Refining an antibody Fv against an Aha1-like domain

The target is an Activator of Hsp90 ATPase homologue 1/2-like C-terminal domain-containing protein from Actinomycetota. The binder is an antibody Fv with heavy (HC) and light (LC) variable domains. Nothing here has been tested at the bench: the structures and every effect on binding are computed predictions.

Target sequence: MSCIKEVLLPVGADDAWEAVTEPEALEEWLADAVELDLREGGSATFVLPDGEERRAIVEEVSPGERWSFWWWTGDAPGSRVTVELAPAIGGTTVRVTEAPVGPWASAAAPLAAPRRTATPGQRPLTIA

Starting design: VH: QVQLQESGPGLVKPSETLSLTCTVSGYSSTSRIYDNWIRQPFGKGLEWMGYIYLGGFTQFNPSLKNRVTISRDTSKNQFSLKLSSVTAADTAVYYCARLDTSQKSEYWGQGTTVTVSS VL: DIQMTQSPSSLSASVGDRVTITCRASQDIDLSLNWYQQKPGKAPKLLIYYNDNLASGVPSRFSGSGSGTDYTFTISSLQPEDIATYFCQQDLYVPWTFGGGTKLEIK

Computed backbone of the complex, before any changes:
């Protein structure tokens, strides 16, 4: 099951990038506590509002454009979270996608082929 | 150039633990690696047993969940399989395989036959 | 578990023929479908990943297509070295599962 959220941030790409990568900024919308080593292979931890701790590993970082991580808790199947930025009228669009994906699915191919996507507002990432 | 080689005992007694190691040579470290164990009973299809991914995340076939462990020793460029409480049904060829999705490549060992017999 | 139903189970064709093998998943696997070749006594070899991407070093006569639950593997012009068993495999959901295989023989 996949979830997508999009928002328009009324800022340029550099400020939007900070909003989706800095731990203190992520703590405003993604999790109550964030530790993050933002590089391919870097580790992360997220403490969600319900107290659940998720471990994560950073998969891709394309500064100013996108980054992705795989996160999980315990023995449960993990999922990929992808954060994408795109220029838009009035600022920068941020798209956050969470989905189970196979190993070959590219983090950079959100429009390559017909894909299942959740309707915005249906099944969100647990955001802050 | 990249080579994977399974090693371990070819004969295991019922109720014991099957233990195999896959040694990887000729490989540079990368960030998006899935190290897998797959088995194939003689004359039958392929069964995925599980993987260990980046950051030590593991997933196992639910049919084997209580019996299977996969681990990685990065300093030796090895990953290992343990399958506990084996029976004759666990007799198979065992393959290790490394999927490197950042380099879009996949490498398999040649396979090792494990027989479970008294 | 996602069942992968592969057909035909065996197939005999002549050199130069177009060969088609199909694979049906028990539920939508969203292009997360790979094709493997296995020759006797050898490990499987990845030919096609993520529906239609050729693995490195794989001849262009091999191709894949499909979507949803239905996927197709094609050899455009069969060669003698293509004698093997072919497997589909889905990798969207754990456990990753393989089709039962298609044994391909020449003549």

The site combines strand residues, including I57, E59, W70 and W72, with loop residues, including E40, D75 to P77 and P100 to A105. Antibody residues carry an HC or LC label and are numbered sequentially along each chain; unlabeled residues belong to the target. At the start, HC CDR-H2 faces the strands and P77, while CDR-H3 and the LC gather around P103 and W104. Each candidate is built from the working design, the best so far, and compared with it.

Looking at HC F57W, the predicted binding verdict is unfavorable. In CDR-H2, the phenylalanine rests against W70, W72 and P77. The tryptophan keeps P77 and reaches A76, but leaves both target tryptophans. The pose shifts, and despite some new contacts elsewhere, HC Y53 loses its hydrogen bond to E59 and HC L54 leaves I57. The larger ring probably cannot fit where the phenyl ring sits. The phenylalanine stays.

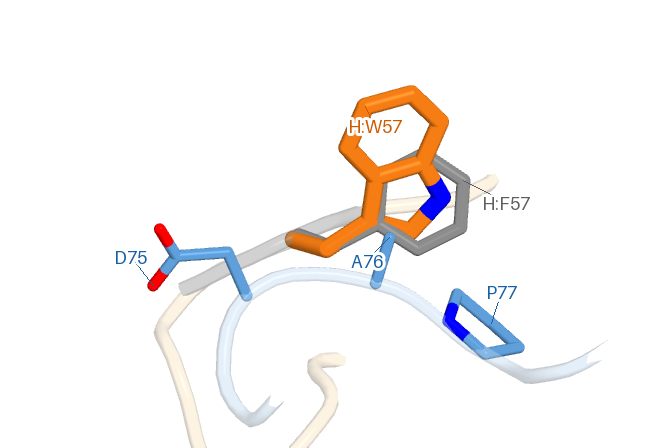
HC F57W near target D75, A76 and P77, with the old binder laid onto the new pose; in the close-ups, the old side chain is gray, the new one orange and target residues blue. Throughout, dashed lines are the polar contacts of just the one model drawn; the description keeps to bonds found in a majority of the models.

LC L31W, when placed in the working design, leaves predicted binding about where it was. Neither side chain makes lasting contact with the target from this CDR-L1 position, so the extra aromatic surface seems to have nothing to bury. A hydrogen bond appears between HC R32 and the E59 backbone without changing the verdict, and the mutation is dropped.

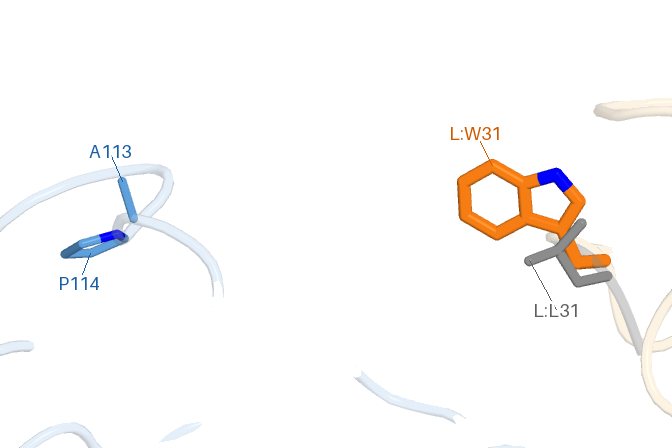
LC L31W with target A113 and P114.

With LC Y50I, the modelled hold on the target tightens. The CDR-L2 tyrosine lies against A105, whereas the isoleucine meets W104, joining the framework residues LC L46 and LC Y49 around that ring. A compact, branched hydrocarbon plausibly fits the indole better. LC V94 also gains contact with P77, while HC Y53 loses W70. This candidate becomes the working design.

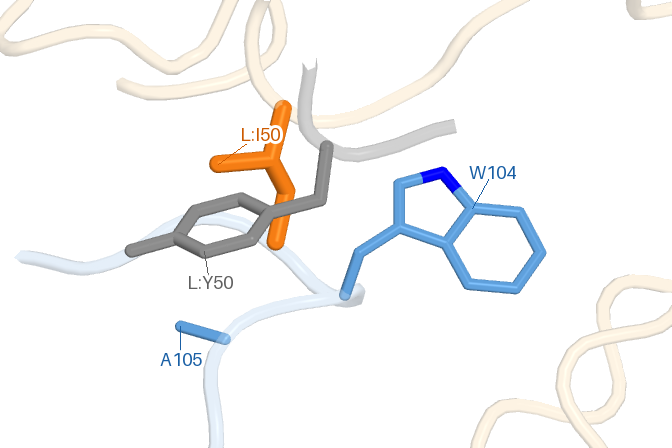
LC Y50I with target W104 and A105.

If LC L92A were made, binding would probably be severely compromised. The CDR-L3 leucine makes a hydrophobic contact with V101, and with alanine the complex can no longer be placed reliably. A methyl group is likely too short to cover the valine, though the uncertain structure cannot confirm this. The leucine is kept.

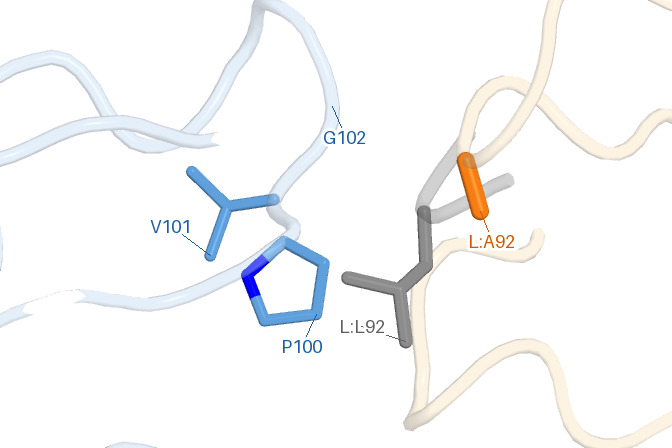
LC L92A with target P100, V101 and G102.

Looking at LC L92Y, the predicted verdict is strongly unfavorable. The tyrosine gives up V101 and only grazes P100, and both HC Q59 and LC V94 come away from P77. Since a smaller and a larger side chain both fare badly, the position seems to need the shape of leucine, which remains in place.

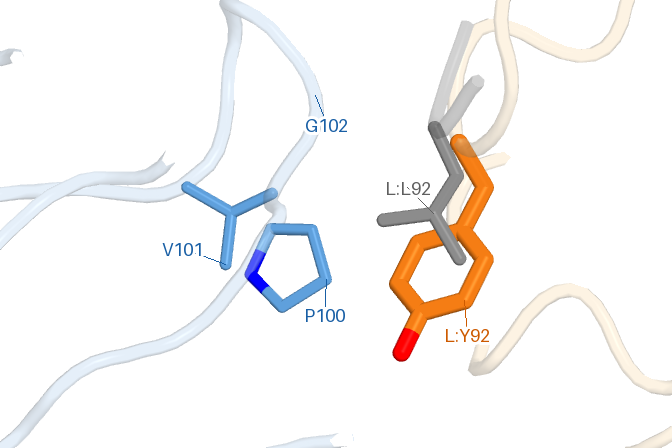
LC L92Y with target P100, V101 and G102.

HC L54Y, introduced into the working design, leaves expected binding essentially unchanged. The CDR-H2 leucine touches I57 and E59. The tyrosine keeps I57, adds G41 and hydrogen-bonds to the V58 backbone, while HC Y53 gains I57 and W70. However, HC Q59 and LC V94 lose P77. The gains and losses may cancel, which shows why a new hydrogen bond must be weighed against the whole interface. The mutation is not adopted.

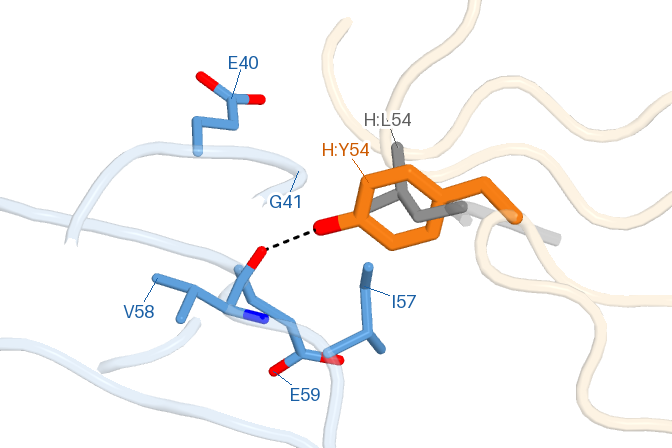
HC L54Y with target E40, G41, I57, V58 and E59.

With HC T30N, the predicted hold is much the same. This CDR-H1 position has no persistent target contact with either residue, so exchanging one small polar side chain for another has little to act on. The working design stands.

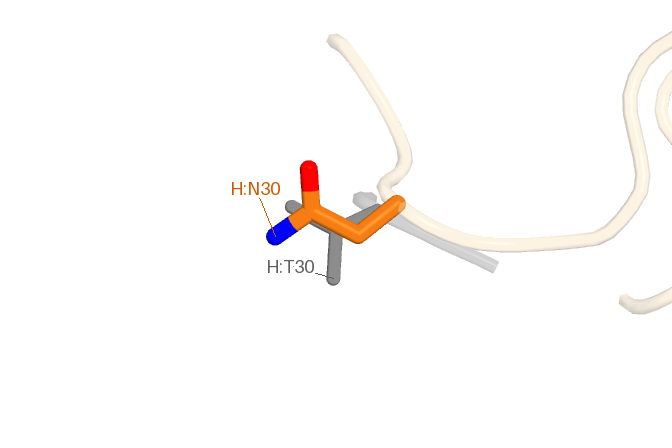
HC T30N, with no target residue close enough to be drawn.

If HC Y34D were made, binding would be expected to suffer greatly. The CDR-H1 tyrosine lies against P103, a favorable pairing of an aromatic ring with a proline. Aspartate scarcely reaches it, and LC V94 loses P77, although HC Y53 gains packing with E59. The likely cost is lost nonpolar surface, perhaps worsened by a negative charge in the vicinity of E59. The tyrosine is retained.

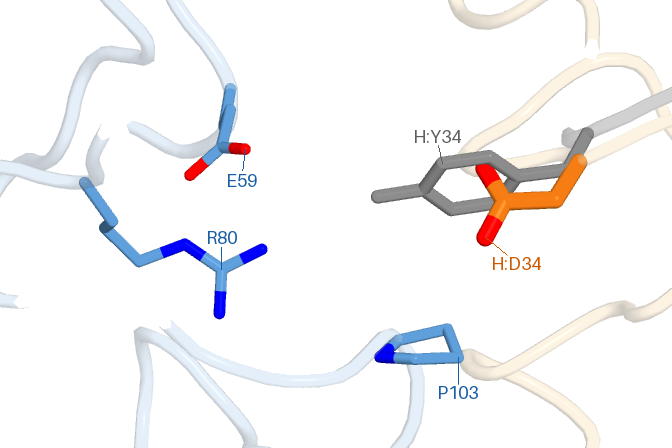
HC Y34D with target E59, R80 and P103.

Looking at HC R32G + G55A + L99S, the computed verdict is heavily unfavorable. Beforehand, HC R32 in CDR-H1 hydrogen-bonds to the A105 backbone and sits near the like charge of R80, HC G55 in CDR-H2 brushes I57, and HC L99 in CDR-H3 presses against P103 and W104. Afterward, no dependable binding geometry emerges. Losing the leucine's hydrophobic contact is a plausible cause, but moving glycines also changes loop flexibility, so no single mutation can be blamed. All are discarded.

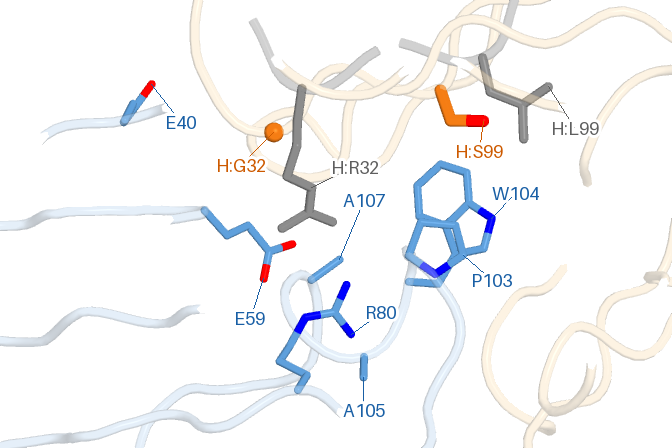
HC R32G and HC L99S with target residues including E59, R80, P103, W104 and A105.

HC L54N, when placed in the working design, shifts predicted binding unfavorably. The asparagine leaves I57 and E59 and only skims G74. The antibody settles differently, with HC Y34 and HC Y53 meeting P77, but the HC Y53 hydrogen bond to E59 and the HC F57 contact with W70 are lost. Given that tyrosine is tolerated, this position probably needs enough nonpolar surface to stay on I57. Asparagine is rejected.

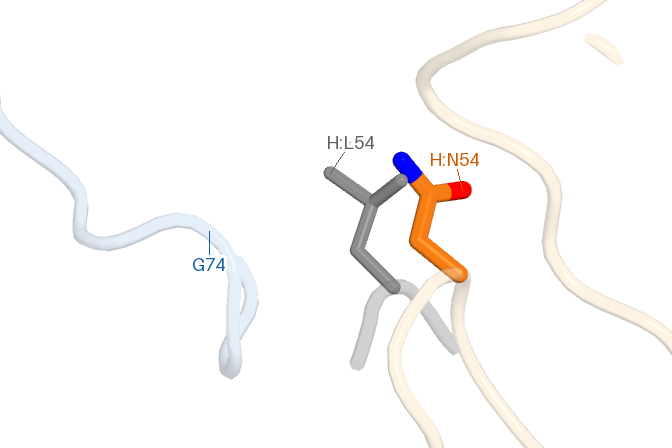
HC L54N near target G74, with the old binder laid onto the new pose.

With HC T30I + L54M + K104I, the modelled hold tightens. HC I30 remains away from the target, like the threonine before it. HC M54 trades the leucine's packing for light contact with G41, I57 and V58. In CDR-H3, HC K104 only brushes target W104, whereas HC I104 settles against it. More hydrocarbon around that indole is an appealing explanation, but the mutations arrive together and the credit cannot be divided. All three enter the working design.

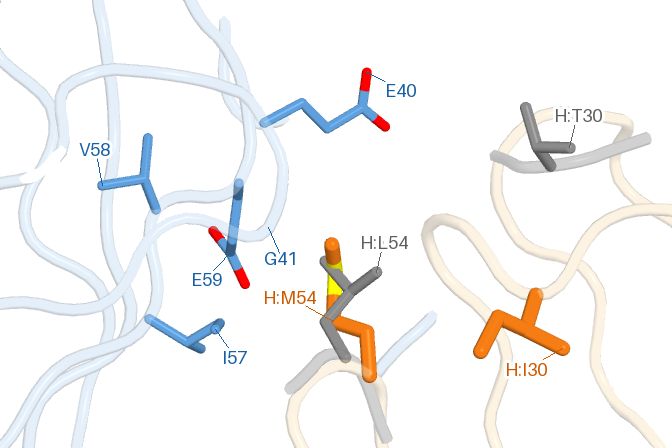
HC L54M and HC T30I with target E40, G41, I57, V58 and E59.

If HC G55S + F57M + LC Y93E were made, binding would probably be badly compromised. The original residues contact, respectively, I57 (lightly), the patch of W70, W72 and P77, and P100. The candidate yields no trustworthy pose. It removes aromatic rings from both CDR-H2 and CDR-L3 and replaces a loop glycine, any of which could matter. None of these mutations is carried forward.

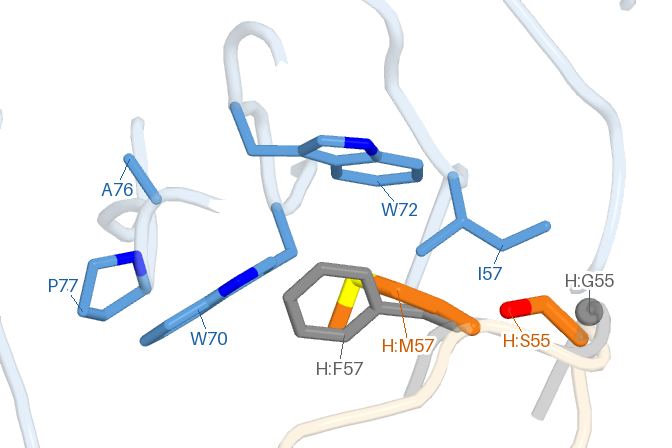
HC F57M and HC G55S with target I57, W70, W72, A76 and P77, with the variant laid onto the earlier design's pose.

Looking at LC Y93W, the predicted verdict is favorable. Both residues rest against P100 from CDR-L3, but the indole offers a broader face and may cover the proline more fully. HC M54 also gains contact with E40. The tryptophan joins the working design.

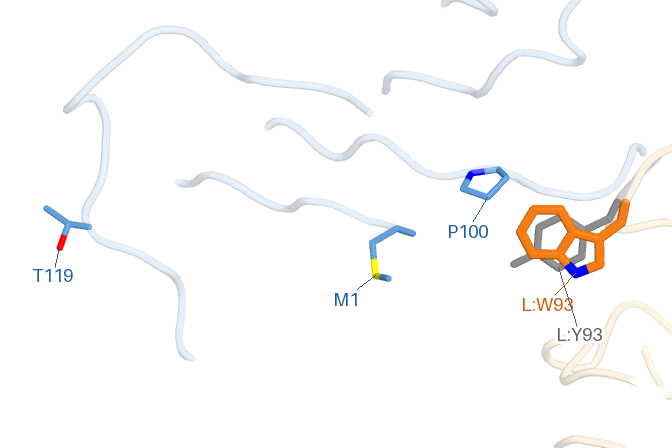
LC Y93W with target M1, P100 and T119.

HC F57W + S105R + LC W93F, placed in the working design, shifts predicted binding sharply for the worse. HC W57 abandons W70, W72 and P77 for D75 and A76. HC R105 in CDR-H3 makes only glancing contact with W104, as the serine does, and LC F93 stays on P100. The pose moves, breaking the hydrogen bonds from HC S31 to E40 and from HC Y53 to E59. This echoes HC F57W alone, although the other mutations may add to the loss. The candidate is set aside.

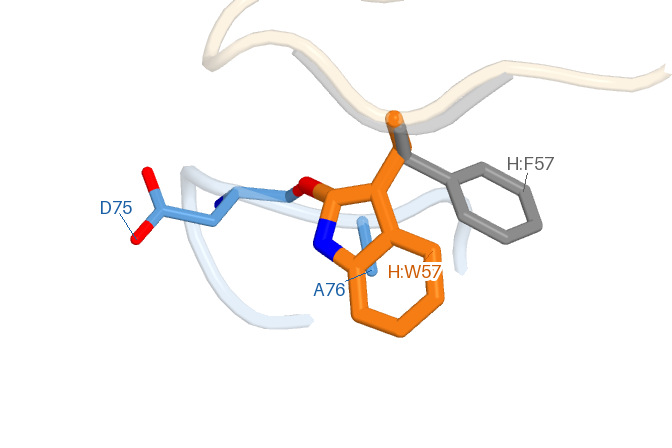
HC F57W near target D75 and A76, with the old binder laid onto the new pose.

The best design overall carries HC T30I + L54M + K104I and LC Y50I + Y93W. It is predicted to bind far better than the start, with a confidently modelled interface.

Final design: VH: QVQLQESGPGLVKPSETLSLTCTVSGYSSISRIYDNWIRQPFGKGLEWMGYIYMGGFTQFNPSLKNRVTISRDTSKNQFSLKLSSVTAADTAVYYCARLDTSQISEYWGQGTTVTVSS VL: DIQMTQSPSSLSASVGDRVTITCRASQDIDLSLNWYQQKPGKAPKLLIYINDNLASGVPSRFSGSGSGTDYTFTISSLQPEDIATYFCQQDLWVPWTFGGGTKLEIK

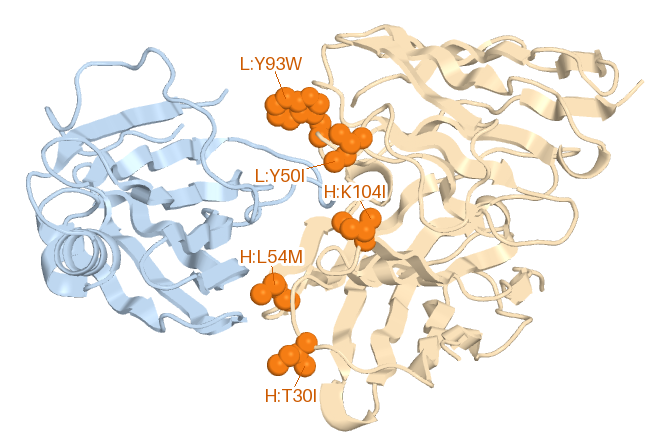
The whole final complex, with the target pale blue, the binder pale orange and the side chains that differ from the start as orange spheres.

For this target, the predictions favor a largely nonpolar enclosure of the loop from P100 to W104. They prefer tryptophan at LC 93 against P100, leucine at LC 92 against V101, tyrosine at HC 34 against P103 and isoleucine at LC 50 against W104. HC L99 and HC T101 contact both P103 and W104, supported by LC D91 and LC W96 at the proline and by HC E106, LC L46 and LC Y49 at the tryptophan. HC I104 belongs to a favorable combination, but its contact is not evident in the final model.

On the other side of the site, the predictions favor phenylalanine at HC 57 against W70, W72 and P77, and a sizable, mostly nonpolar residue at HC 54 beside I57. The best design also keeps hydrogen bonds from HC S31 to E40, HC Y53 to E59 and HC Q59 to the backbone of D75 and A76. The predictions argue against tryptophan at HC 57, alanine or tyrosine at LC 92, and short polar or acidic residues at HC 54 and HC 34, while single changes at the noncontacting HC 30 and LC 31 offer little.